Fitting a nanobody to a phage envelope protein

The starting design is a 124-residue nanobody that meets its target, a phage envelope protein from the Chryseobacterium group, through all three CDR loops. The structures and binding outcomes here all come from computation, and none has been measured.

Target: MKFTSEQIHEAQTESGNIFPVLIRQLKLLGVVNFITFVTDGHTDYFDDEKESITSEATHDLLISENTNAEKFLERLKLHQNGGTNFQTFCQDCAENGIDCWIVDLQKMTCTYYDKSGKEILVEKIPTVPL

Starting nanobody: QVQLQESGGGLVQAGGSLRLSCAASGRTDSIKSMGWFRQAPGKEREFVAAISRKRGYTYDADSVKGRFAISRDNAKNTVYLQMNSLKPEDTAVYYCAAGSYGDGFGWYGPPDYWGQGTQVTVSS

Numbering runs sequentially along each chain, without an antibody scheme. In CDR1, S33 hydrogen-bonds to the backbone of target G16. In CDR2, S52, K54, R55 and Y57 gather around target E14. In CDR3, W107 lies against target F19 and Q80, and Y108 against target P20. Each mutant is made from the current lead and compared with it, and replacements always refer to the nanobody.

With P110D, in CDR3, the modelled interaction gets stronger. The proline only grazes target T84, whereas the aspartate rests against target N85. A short polar side chain plausibly suits this polar loop, and the mutant becomes the current lead.

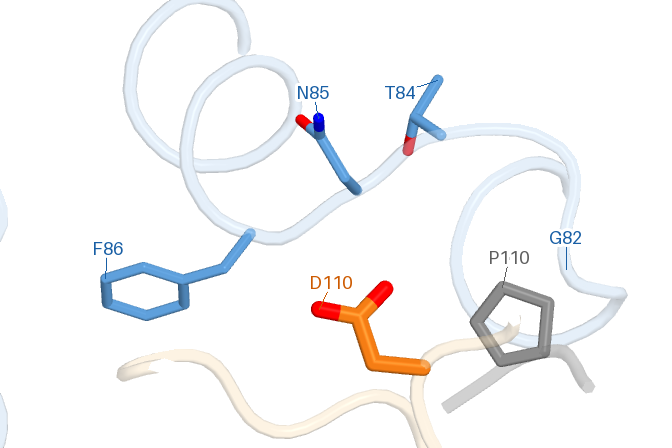
P110D near target T84, N85 and F86, with the old side chain gray, the new one orange and target residues blue. Only one of the repeated predictions is pictured each time, with dashes for its possible hydrogen bonds; the text counts only contacts that most of the models share.

R55K+Y108M is predicted to bind more tightly. In CDR2, the lysine stays against target E14 but lacks the arginine's salt bridge. In CDR3, the methionine gives up the tyrosine's contact with target P20 and only brushes N17 and I18. The gains appear elsewhere, including a backbone hydrogen bond from framework F47 to target N81 and contact between nanobody D103 and target F86. The nanobody may be settling better as a whole, though neither replacement can be credited alone. Both are kept.

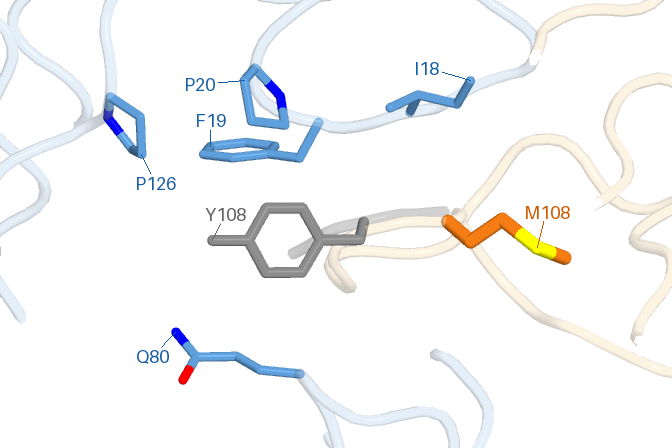
Y108M with target I18, F19, P20, Q80 and P126.

For K55D+F105L, computed binding drops sharply, and the mutant cannot be placed reliably on the target. The aspartate would bring a negative charge toward target E14. The leucine replaces a CDR3 ring nestled among the target's F19, W101, C110 and Y112. Either charge repulsion or a poorly filled hydrophobic pocket could be responsible.

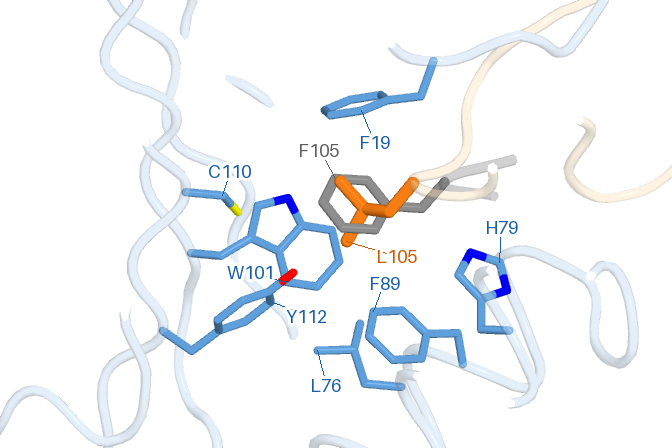
F105L with target F19, H79, W101, C110 and Y112.

The calculation strongly disfavors S52T, which yields no dependable binding pose. This CDR2 serine hydrogen-bonds to the backbone of target E14 and sits against S15. Threonine keeps the hydroxyl but adds a methyl, so the likely problem is lack of room.

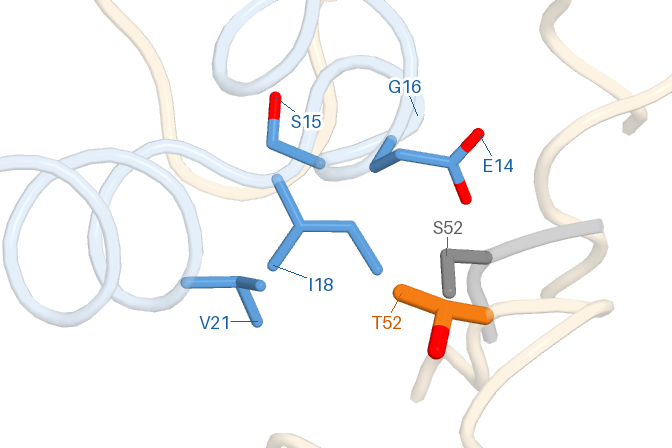
S52T with target E14, S15, G16, I18 and V21.

G102Y+M108Y, both in CDR3, is predicted to bind more weakly. Y102 makes a backbone hydrogen bond to target N17, which the glycine only skims, while the restored Y108 has just glancing contacts, as the methionine does. Nanobody F47 loses its bond to target N81, and D110 loses contact with target F86. The added rings may unsettle the loop, but their effects cannot be separated, and both are dropped.

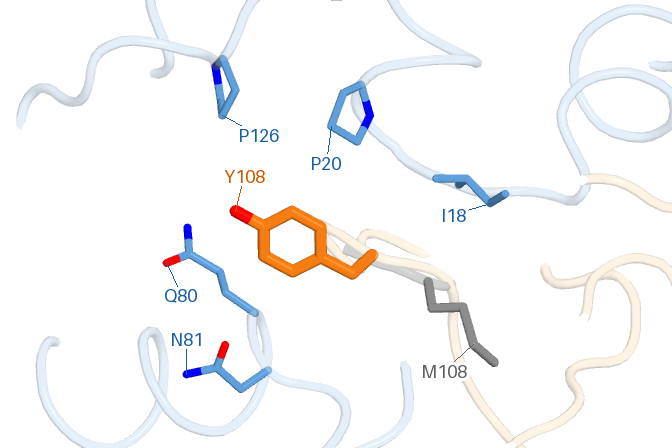
M108Y with target I18, P20, Q80, N81 and P126.

Computed binding goes up with Y101S. In the current lead this CDR3 tyrosine makes only marginal contact with target N17, and the same is true of the serine, so the contacts do not explain the gain. The serine is carried forward.

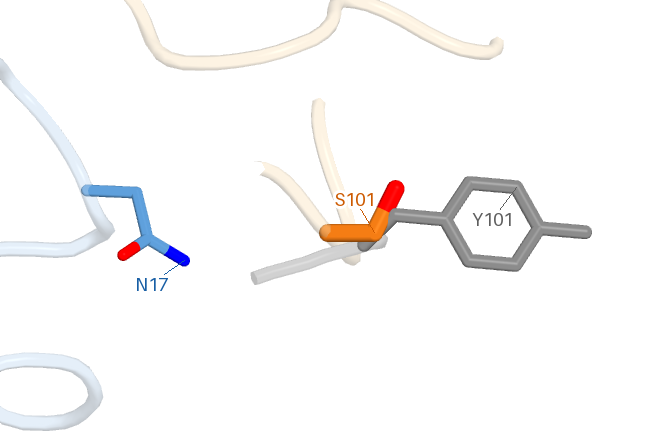
Y101S beside target N17.

G102L is expected to help. By now the glycine has a backbone hydrogen bond to target N17, and leucine keeps it while reaching H9 and Q12 on a target helix. Nanobody D103 also gains a backbone bond to N17, and a main-chain bond to target F19 passes from G106 to W107. Leucine probably helps by covering helix surface that glycine cannot reach. It joins the current lead.

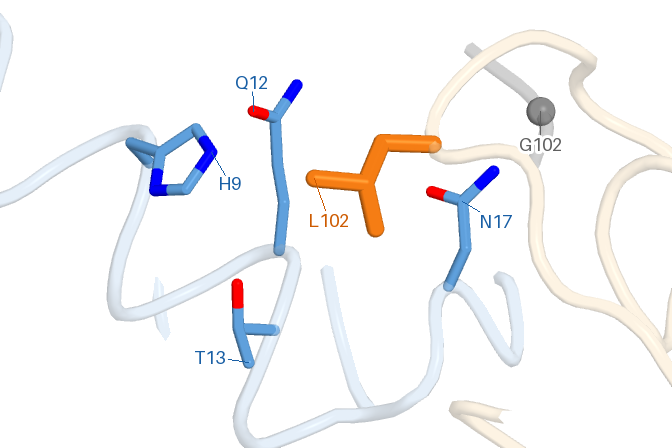
G102L with target H9, Q12, T13 and N17.

The modelled interaction gets weaker with W107K. This CDR3 tryptophan lies against target P20, Q80 and P126 and forms backbone-to-backbone bonds with F19 and Q80. Lysine retains only the bond to Q80. A thin, charged chain seems a poor substitute for a broad ring against prolines.

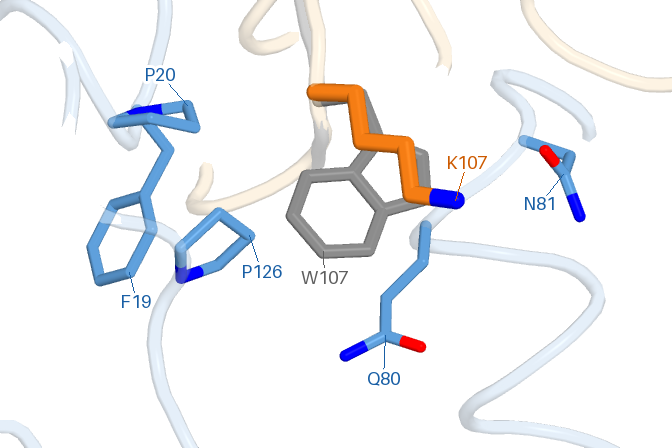
W107K with target F19, P20, Q80 and P126.

G104M, also in CDR3, is expected to hurt. Methionine reaches target L22, but the glycine's backbone bond to target N17 disappears, as does contact between nanobody K32 and target T13. The new hydrophobic contact apparently does not pay for the disturbed backbone.

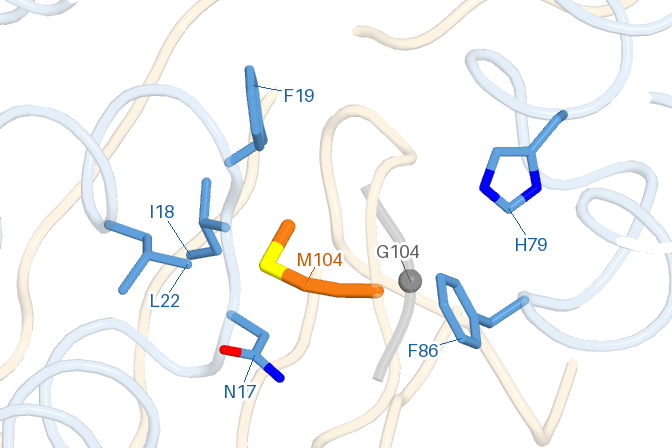
G104M with target N17, F19, L22, H79 and F86.

G106I is predicted to bind far more weakly. The glycine passes lightly by target N17, F19, H79 and Q80. Isoleucine presses against H79 and Q80, and neighboring W107 loses its backbone bond to Q80. A branched side chain probably keeps this part of CDR3 from lying close to the target.

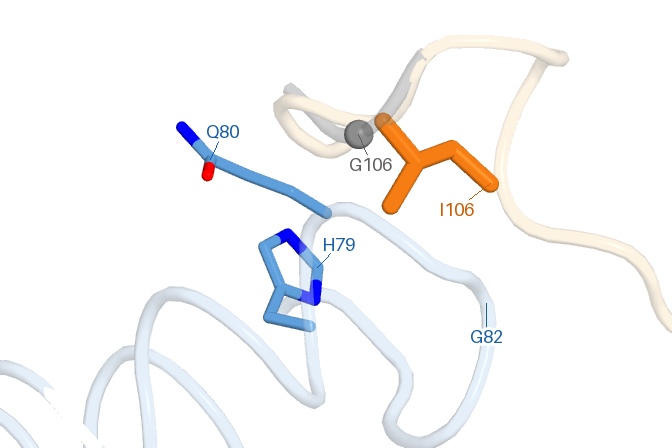
G106I with target H79, Q80 and G82.

With T58I, in CDR2, computed binding falls steeply. Threonine is only just in reach of target V21 and V128, and isoleucine only of V21. Farther away, nanobody F105 loses a backbone bond to target H79. The local contacts do little to explain so large a drop.

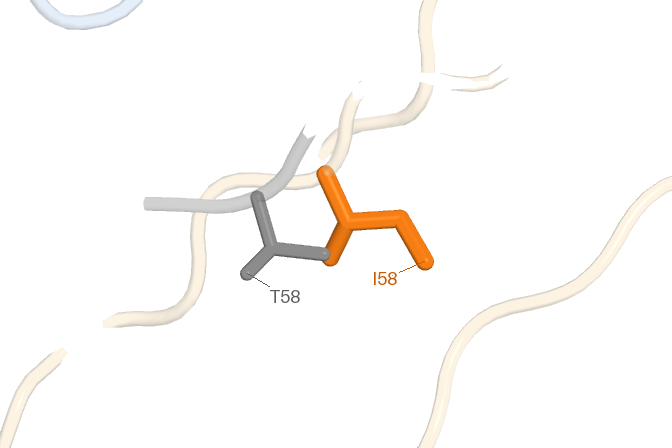
T58I, with no target residue close enough to be drawn.

S33G+L102A makes the modelled interaction much weaker. In CDR1, glycine loses the serine's hydrogen bond to target G16 and its contact with I18. In CDR3, alanine still meets target Q12, but loses H9 and the backbone bond to N17. Nanobody F105 and D110 pick up contacts, evidently without making up the difference. Both replacements strip away interactions, so either could drive the result.

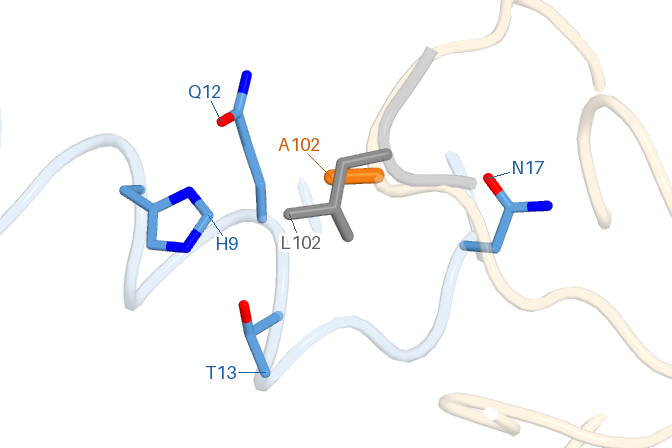
L102A with target H9, Q12, T13 and N17.

K55G+D110E is strongly disfavored by the calculation. Glycine trades the lysine's contact with target E14 for a backbone bond to it. The aspartate in the current lead rests on target N85 and F86 and hydrogen-bonds to the F86 backbone, whereas glutamate meets T84 instead. Nanobody F47 and D103 also lose their backbone bonds to the target. Glutamate may be too long for this spot, though the missing lysine could matter as much.

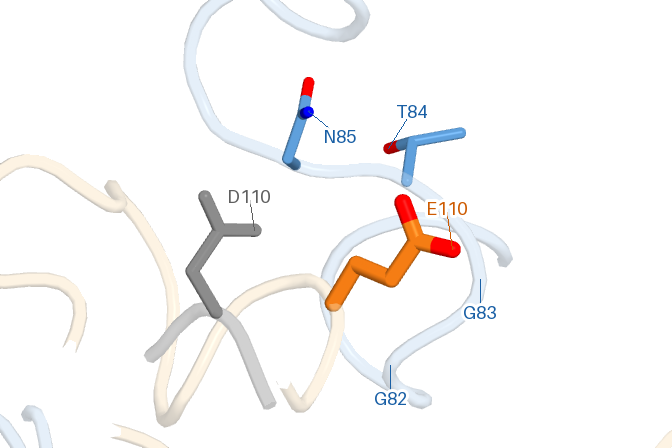
D110E with target G82, G83, T84 and N85, the old binder laid onto the new pose.

D110S lowers computed binding by a wide margin. Serine hydrogen-bonds to the backbone of target G82 and T84, leaving the aspartate's partners, N85 and F86. New backbone bonds form elsewhere, but nanobody K32, F47 and K54 all lose interactions. Being small and polar appears insufficient here, and the particular link to F86 may be what counts.

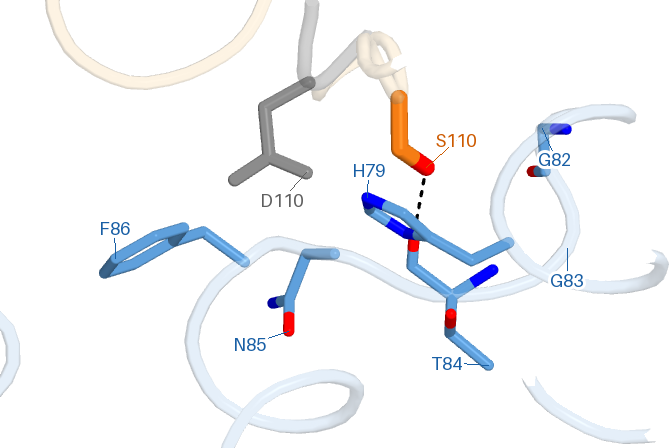
D110S with target G82, T84, N85 and F86.

D110L is predicted to bind much more weakly, and the pose shifts. Leucine lies against target N81 and G82, away from N85 and F86, while framework F37 and F47 lose their hold on N81. Leucine resembles aspartate in shape but cannot accept a side-chain hydrogen bond, which again suggests that the bond to F86 helps seat the nanobody.

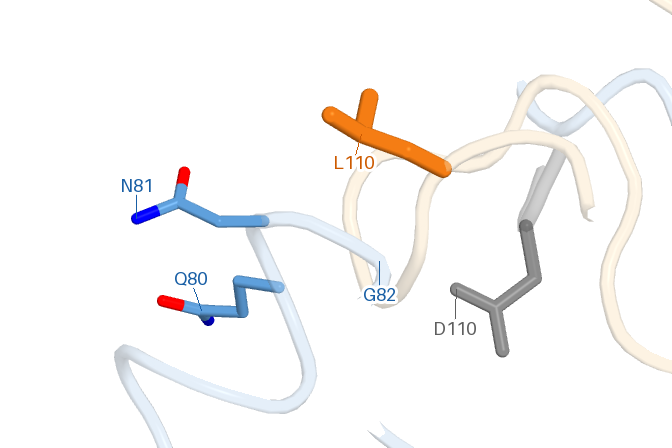
D110L with target Q80, N81 and G82, the old binder laid onto the new pose.

The best design overall is P110D+R55K+Y108M+Y101S+G102L. It is predicted to bind far more tightly than the start, and its interface is modelled with confidence.

Final nanobody: QVQLQESGGGLVQAGGSLRLSCAASGRTDSIKSMGWFRQAPGKEREFVAAISRKKGYTYDADSVKGRFAISRDNAKNTVYLQMNSLKPEDTAVYYCAAGSSLDGFGWMGDPDYWGQGTQVTVSS

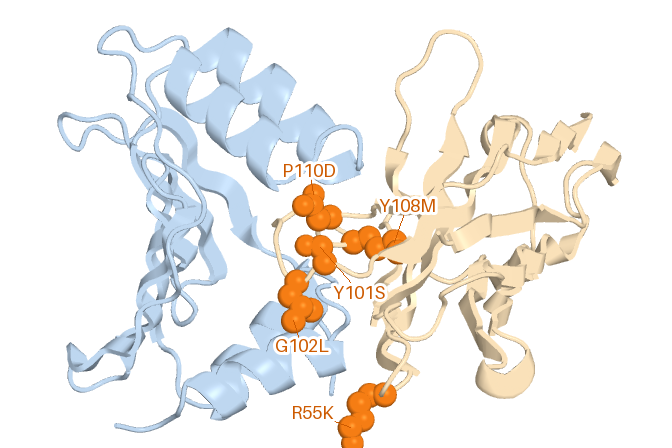
The whole final complex, with the target pale blue, the nanobody pale orange and the side chains that differ from the start as orange spheres.

For this target, the predictions favor a CDR3 whose backbone lies close enough to hydrogen-bond with target N17, F19, H79 and Q80. On the nanobody, that means glycines at 104 and 106, a tryptophan at 107 against target P20 and P126, a leucine at 102 against target H9 and Q12, and an aspartate at 110 bonding to the backbone of target F86. They also favor serine at 52 beside target E14, threonine at 58, and serine over tyrosine at 101.

With less certainty, since these positions change only in pairs, the predictions support a nanobody with serine at 33 by target G16, lysine at 55 by target E14, methionine at 108, and phenylalanine at 105 among the aromatics around target F19. They argue against adding bulk at 52, 104 or 106, trading the ring at 107 for lysine, or giving up the aspartate at 110, even where the replacement makes new contacts of its own.